The target is a DUF3006 domain-containing protein from Clostridium.

Target sequence: MEKREYIVDRFERDYAILEIESNELISVKRSDIIGNAKEGDILFKKDDFYFIDEEATKLRRENINTIMKGLWEE

Starting nanobody, numbered sequentially along the chain: EVQLVESGGGLVQPGGSLTLSCAASGSIGIDHVLAWYRQAPGKKRELVAGIIIPDVAVYADSVKGRFTISRDNAKNSVYLQMNSLRAEDTAVYYCAVVSGSNPSNRHWGQGTLVTVSS

Predicted complex (target, then binder):
Amino acid sequence: MEKREYIVDRFERDYAILEIESNELISVKRSDIIGNAKEGDILFKKDDFYFIDEEATKLRRENINTIMKGLWEE
Amino acid sequence: EVQLVESGGGLVQPGGSLTLSCAASGSIGIDHVLAWYRQAPGKKRELVAGIIIPDVAVYADSVKGRFTISRDNAKNSVYLQMNSLRAEDTAVYYCAVVSGSNPSNRHWGQGTLVTVSS
Repeated sequence: MEKREYIVDRFERDYAILEIESNELISVKRSDIIGNAKEGDILFKKDDFYFIDEEATKLRRENINTIMKGLWEE
Repeated sequence: EVQLVESGGGLVQPGGSLTLSCAASGSIGIDHVLAWYRQAPGKKRELVAGIIIPDVAVYADSVKGRFTISRDNAKNSVYLQMNSLRAEDTAVYYCAVVSGSNPSNRHWGQGTLVTVSS
């Protein structure tokens, strides 16, 4: 069973907008997110709550740094 | 498929300000990088600024402290606030989208001309 990744797109008042596969966006209450999530964090869902996947988040941010360095190499 | 439309270019005096805007058509995900490049006559196209999430942005040294890139995911838009403009900022400015899953596949806008002249 594959763990579904939820990526924090942005916050709107009491809600977080999360991106799931295929650029689909969903809205979840900030109170249902455990921890101090920020834009770009990867979350996983367990029962009714969302948790920060620290290892996946770290890996994504490393990949982001590589992509951003590539901008200079047009 | 993504298409980009730039606006906001024009003629401005040294020391002036302009805001460039770029609206993207289609769905842009969190893994897409939005960037501004510029090309002055006789020079190669160069990166000005890029952004993926609010706290991850890069700037060319020549524009740090003067230009600010920002992104509004709800509007599928990227902005470049240009302050303290100088003659060497004169160029055609291009908006670009770079996919994290396929970084070699870049989409470019048509460009908007910025002329800084007294």

All structures and effects here come from comparing computed models of the complex, not from measurements.

The first design is V33->W + G50->Y + Y59->R. In the starting binder, V33 in CDR1 rests against target M68 and L71. In CDR2, G50 grazes the same pair and Y59 grazes target W72. The combination seems to diminish predicted affinity sharply. No reliable binding pose emerges, so there are no new contacts to read. Two large rings may crowd the target helix, but the blame can't be assigned, and the starting sequence remains the current lead.

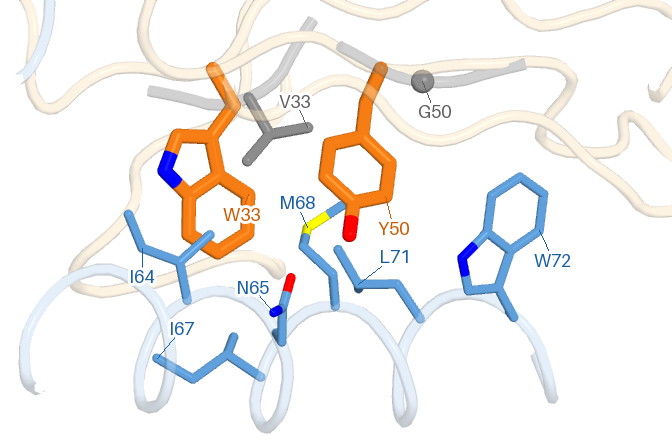
V33->W and G50->Y near target M68, L71 and W72, with old side chains gray, new ones orange and target residues blue. In every panel, a dashed line is a polar contact in that particular model; the description keeps to bonds found in a majority of the models.

V58->D changes a CDR2 valine lying against target M68 and W72. The predicted change in binding is a decrease. The aspartate touches and hydrogen-bonds to W72 but gives up M68, while binder Y37, N73 and R106 lose hydrogen bonds. A charge is probably costly to bury on this greasy patch, and valine stays.

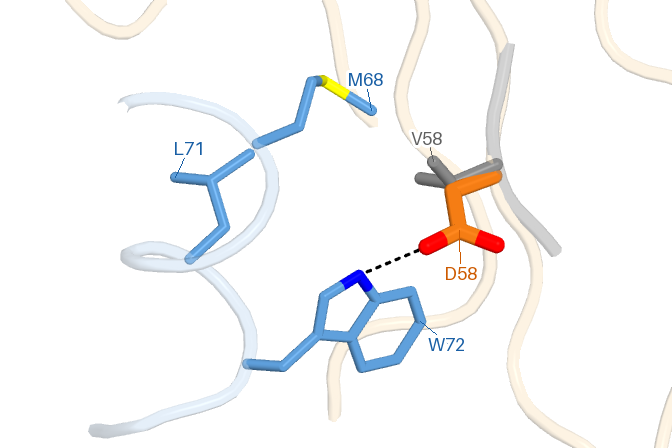
V58->D beside target M68, L71 and W72.

Consider I53->T + A57->I + R106->K. In CDR2, I53 sits on target G40 and A57 brushes target M68, while R106 in CDR3 contacts target E74 and hydrogen-bonds to the target's G70 backbone. The set tends to leave predicted binding alone, so it isn't kept. T53 moves to target E39, I57 still only brushes M68, and K106 loses the hydrogen bond. A new salt bridge from binder R45 to E74 may offset the losses.

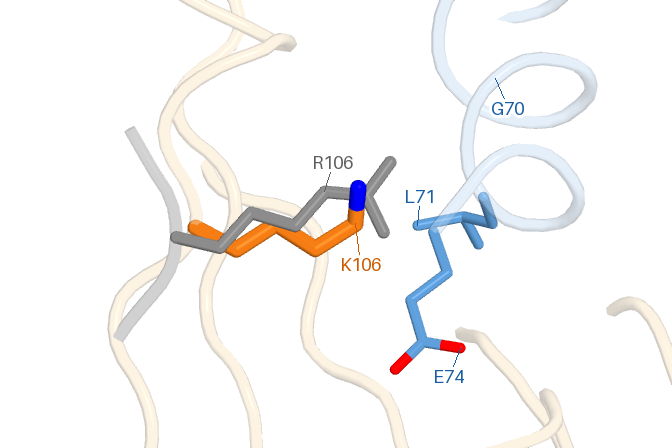
R106->K near target G70, L71 and E74.

In V33->L + P54->Y + G100->F, the old valine contacts target M68 and L71, the CDR2 proline meets target E39, and the CDR3 glycine just reaches target I67. The modelled interface afterward is plausibly much less stable. With no trustworthy pose, contacts can't explain why, though added bulk in all three loops may spoil the fit. The set is dropped.

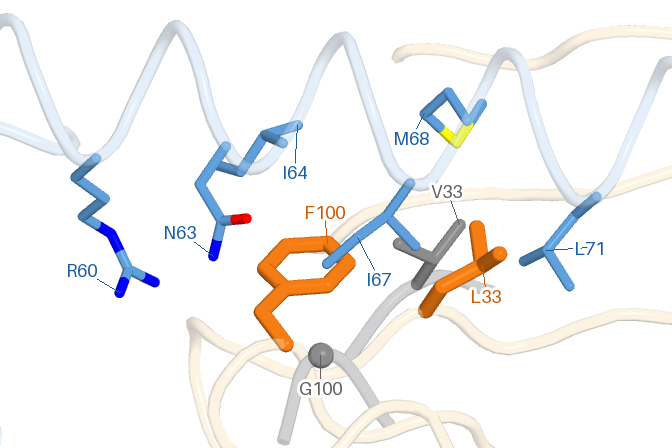
V33->L and G100->F near target I64, I67, M68 and L71.

V56->M + A57->I + G100->I changes residues that only skim the target helix: V56 at target R61, I64 and M68, A57 at M68, and G100 at I67. The predicted effect on binding, judged against the current lead, is an improvement, and all three carry forward. M56 settles against target R61, I64 and N65, I100 covers I64 and I67, and binder P103 also reaches I67. I57 stays peripheral. Longer nonpolar side chains probably fill space along the helix, though no mutation is tested alone.

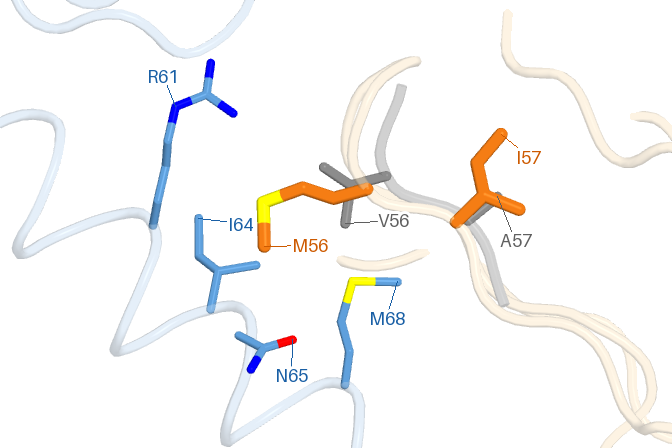
V56->M and A57->I beside target R61, I64, N65 and M68.

I30->V shortens a CDR1 residue that touches target I7 and E19 and makes backbone hydrogen bonds to target E19 and R60. It seems to enhance predicted affinity and joins the current lead. Valine keeps those contacts and adds target D9. Next door, binder D31 trades an awkward approach to the like-charged E19 for a salt bridge with R60. The smaller side chain likely lets the loop seat better.

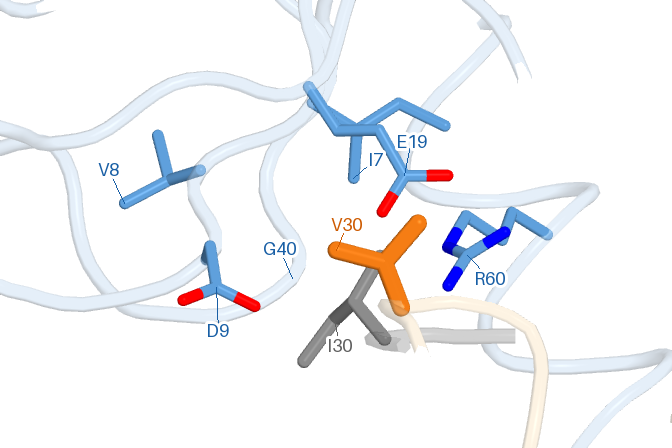
I30->V among target I7, D9, E19 and R60.

S101->Y alters a CDR3 serine with no consistent target contact. The predicted change in binding is essentially none. Tyrosine finds no steady partner either, presumably because it faces solvent. Binder D31 edges toward target E19 at no evident cost, and serine stays.

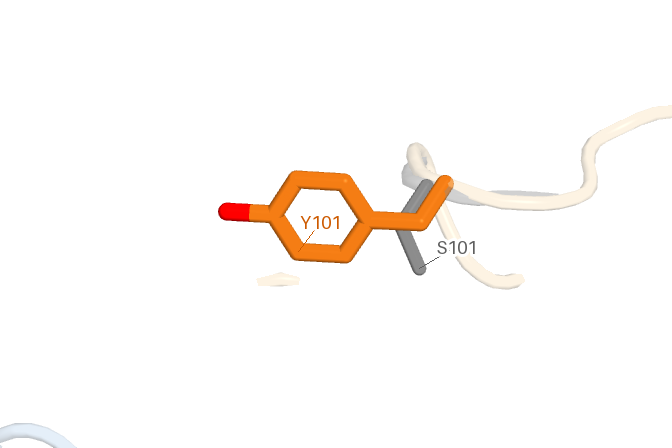
S101->Y, with no target residue close enough to draw.

Take V30->K + P54->V + D55->Y. V30 sits against target I7, D9 and E19, P54 touches target E39, and D55 forms salt bridges with target K38 and R61. This design tends to worsen predicted binding greatly and is discarded. K30 loses D9, V54 has no steady contact, and Y55 leans on E39 without the salt bridges. Losing that charge pairing is one likely cost. Lysine also gains no salt bridge at position 30, despite the nearby acids.

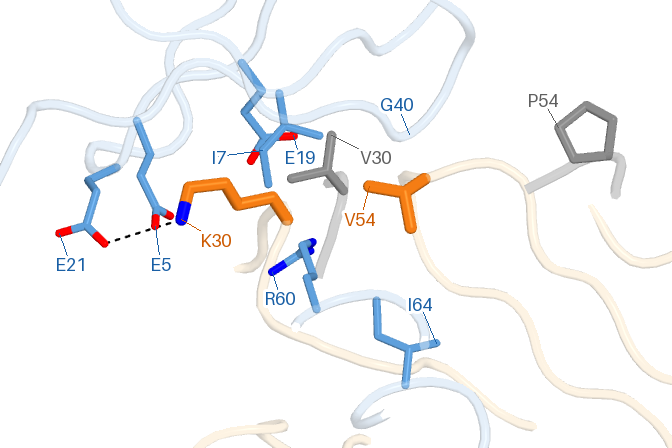
V30->K and P54->V with target I7, E19, G40 and R60.

S27->G + V30->D + R106->G replaces a CDR1 serine hydrogen-bonded to target N23, the valine beside target D9 and E19, and an arginine that now hydrogen-bonds to the target backbone at G70 and L71. The modelled interface is plausibly far less stable, so the current lead stands. The glycines give up nearly all contact, D30 sits close to both target acids, and binder D31 loses its salt bridge. Charge repulsion probably compounds the lost hydrogen bonds.

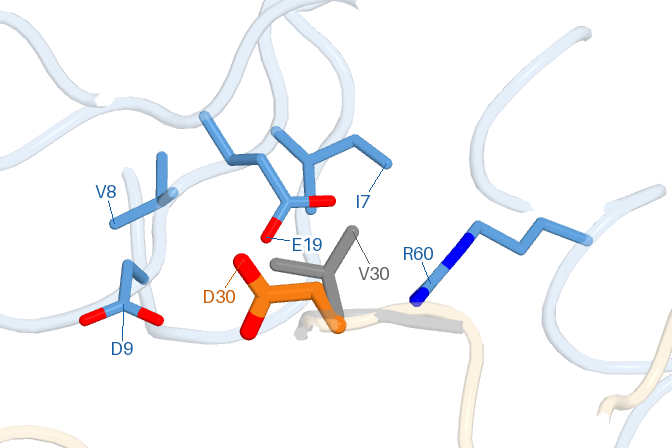
V30->D among target I7, D9, E19 and R60.

I52->L + D55->W + V58->I lies entirely in CDR2, where I52 touches target I64, D55 pairs with target K38 and R61, and V58 touches target M68. The effect on predicted binding is a reduction, and none is kept. L52 holds I64, I58 spreads across target M68, L71 and W72, and W55 lies against K38 and E39. The extra packing apparently can't repay the salt bridges lost at binder positions 55 and 31.

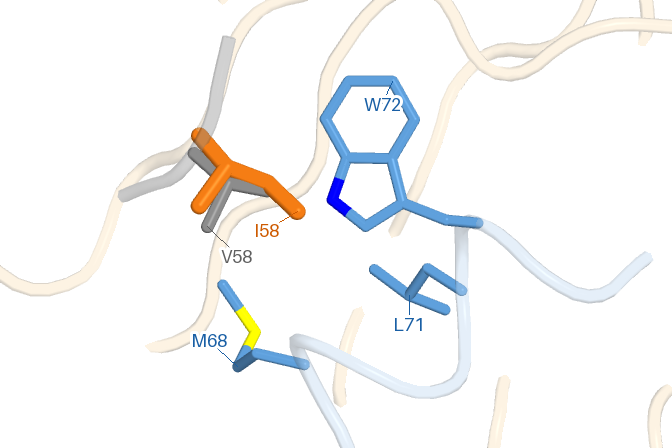
V58->I beside target M68, L71 and W72.

In V30->Q + I100->Q + P103->F, the valine contacts target I7, D9 and E19, the isoleucine covers target I64 and I67, and the proline meets I67. Together the mutations seem to diminish predicted affinity severely, and they are dropped. Q30 gains a hydrogen bond to D9 and F103 keeps I67, but Q100 loses I64 and binder D31 loses its salt bridge. Glutamine may be a poor substitute for branched nonpolar packing at either site.

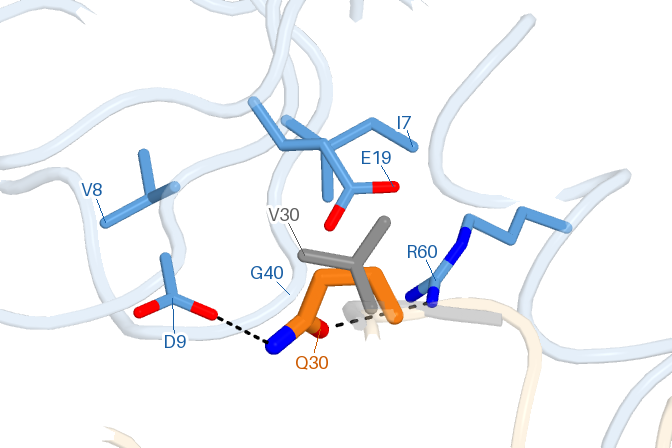
V30->Q among target I7, D9, E19 and R60.

G29->P changes a CDR1 glycine in glancing contact with target E19. The predicted change in binding is a large decrease, so glycine stays. Proline only grazes target E19 and N23, but binder D31 loses its bridge to target R60 and binder I53 leaves target E39. The loop probably needs a backbone shape that proline's ring forbids.

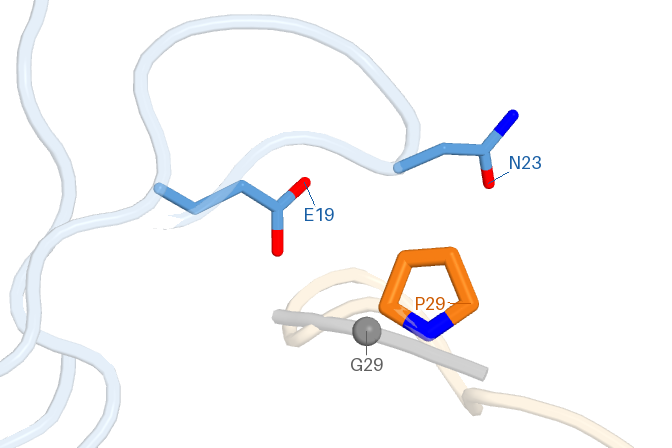
G29->P near target E19 and N23.

Now consider V33->I + I53->T + R106->K. V33 rests on target M68 and L71, I53 on target E39 and G40, and R106 engages target G70, L71 and E74. This set tends to improve predicted binding and becomes the current lead. I33 contacts target I67 and M68, T53 keeps E39, and K106 makes only light contact. The latter two mutations appeared earlier in a neutral design, which hints at a better fit for I33 on the helix, but the backgrounds differ.

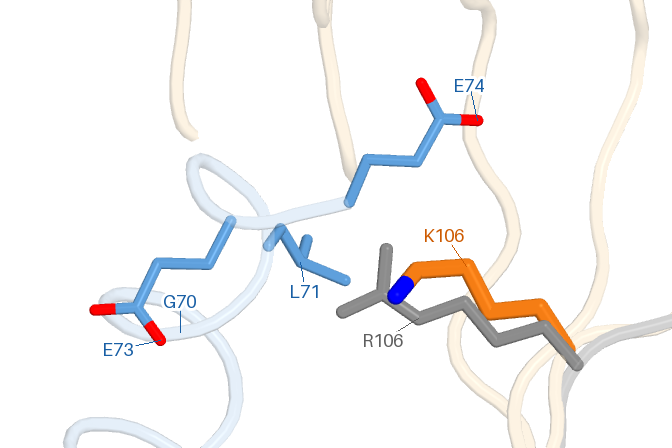
R106->K near target G70, L71, E73 and E74.

V30->W + T53->N + D55->Y replaces the valine on target I7, D9 and E19, the threonine on target E39, and the aspartate paired with target K38 and R61. The modelled interface is plausibly much less stable, and the design is set aside. W30 hydrogen-bonds to D9 and Y55 to E39, while N53 hardly reaches the target. The backbone bond to E19 and the salt bridges from binder positions 31 and 55 disappear, likely outweighing those gains.

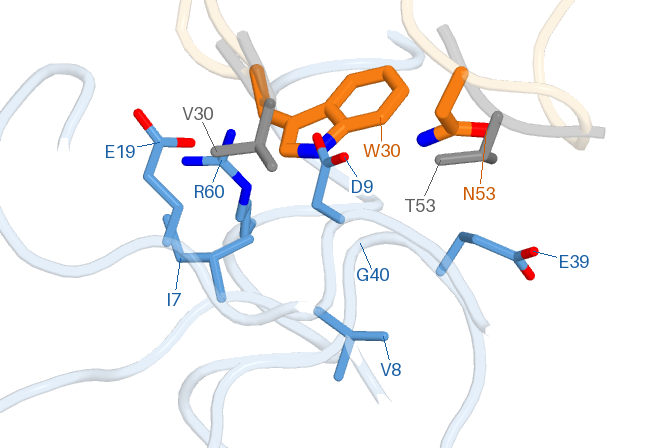
V30->W and T53->N with target I7, D9, E19, E39 and R60.

Y59->I changes a residue at the fringe of target W72. Against the current lead, the predicted effect is neutral, and tyrosine stays. Isoleucine is just as marginal a contact, although binder V58 regains W72. This side chain probably contributes little.

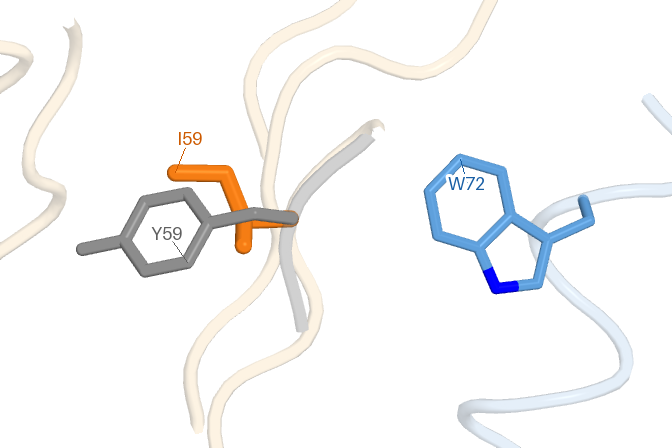
Y59->I near target W72.

V30->I restores the starting residue where valine contacts target I7, D9 and E19. It seems to diminish predicted affinity, so valine is retained. Isoleucine keeps I7 and the backbone hydrogen bonds but no longer packs against D9 or E19. The swap now favors valine in both directions, suggesting a site sensitive to a single extra carbon.

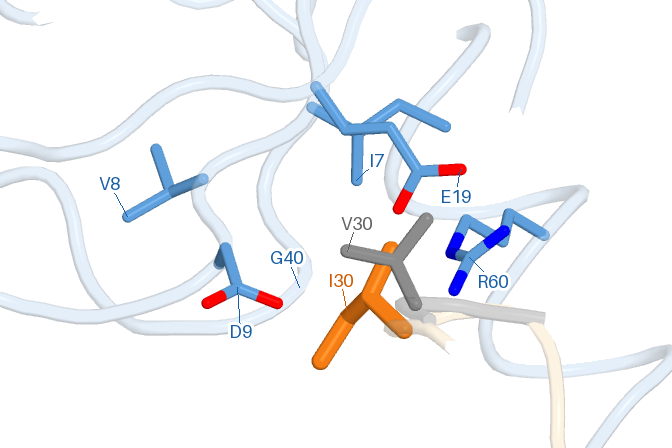
V30->I among target I7, D9, E19 and R60.

V30->I + M56->N + I100->E combines that swap with changes to the methionine on target R61, I64 and N65 and the isoleucine on target I64 and I67. The predicted change in binding is a decrease, and the current lead holds. I30 makes broader contact this time, and N56 hydrogen-bonds to N65 but loses methionine's packing. E100 leaves I67 and forms a salt bridge with target R60, while binder D31 loses its own. The design apparently exchanges one bridge for another while giving up nonpolar coverage.

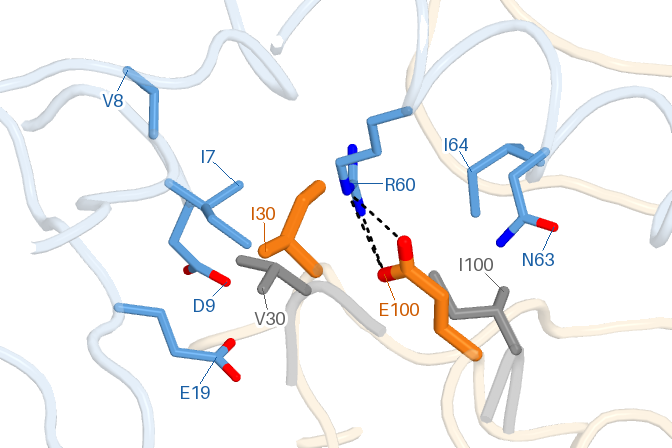
V30->I and I100->E with target I7, D9, E19, R60 and I64.

The best design overall carries I30->V + V33->I + I53->T + V56->M + A57->I + G100->I + R106->K. It has a confidently modelled interface and is predicted to bind far better than the start.

Final sequence: EVQLVESGGGLVQPGGSLTLSCAASGSIGVDHILAWYRQAPGKKRELVAGIITPDMIVYADSVKGRFTISRDNAKNSVYLQMNSLRAEDTAVYYCAVVSISNPSNKHWGQGTLVTVSS

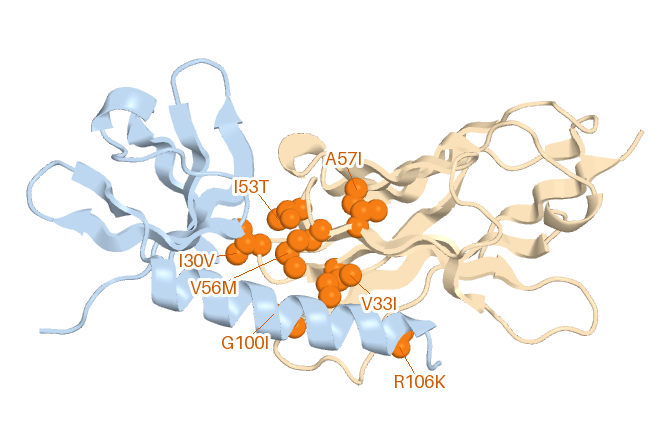
The final complex, with the target pale blue, the binder pale orange and side chains that differ from the start as orange spheres.

For this target, the predictions favor nonpolar coverage of its helical surface from R61 to W72. Binder I33, I52, M56, V58, I100 and P103 supply it, with framework L47 and A60 at the W72 end. Aliphatic side chains and methionine suit this surface, though the gains involving positions 33, 56 and 100 all come in combinations. At the target's I7, D9 and E19, they favor a compact valine at binder position 30, with glycine kept at 29.

They also favor acids at binder positions 31 and 55, pairing with target R60 and with target K38 and R61, respectively. The framework adds polar contacts from Y37, R45 and N73 to the target's L71 backbone, E74 and D9. Binder positions 59 and 101 tolerate the single mutations tried.

The clearest things to avoid are proline at 29, aspartate at 58 and even the small step up to isoleucine at 30. Designs with charged, polar or bulky residues at 30, aromatics at 55, or polar replacements at 56 and 100 also fare worse, as do those with large rings at 33, 50, 54 or 100, although that evidence comes only from combined mutations.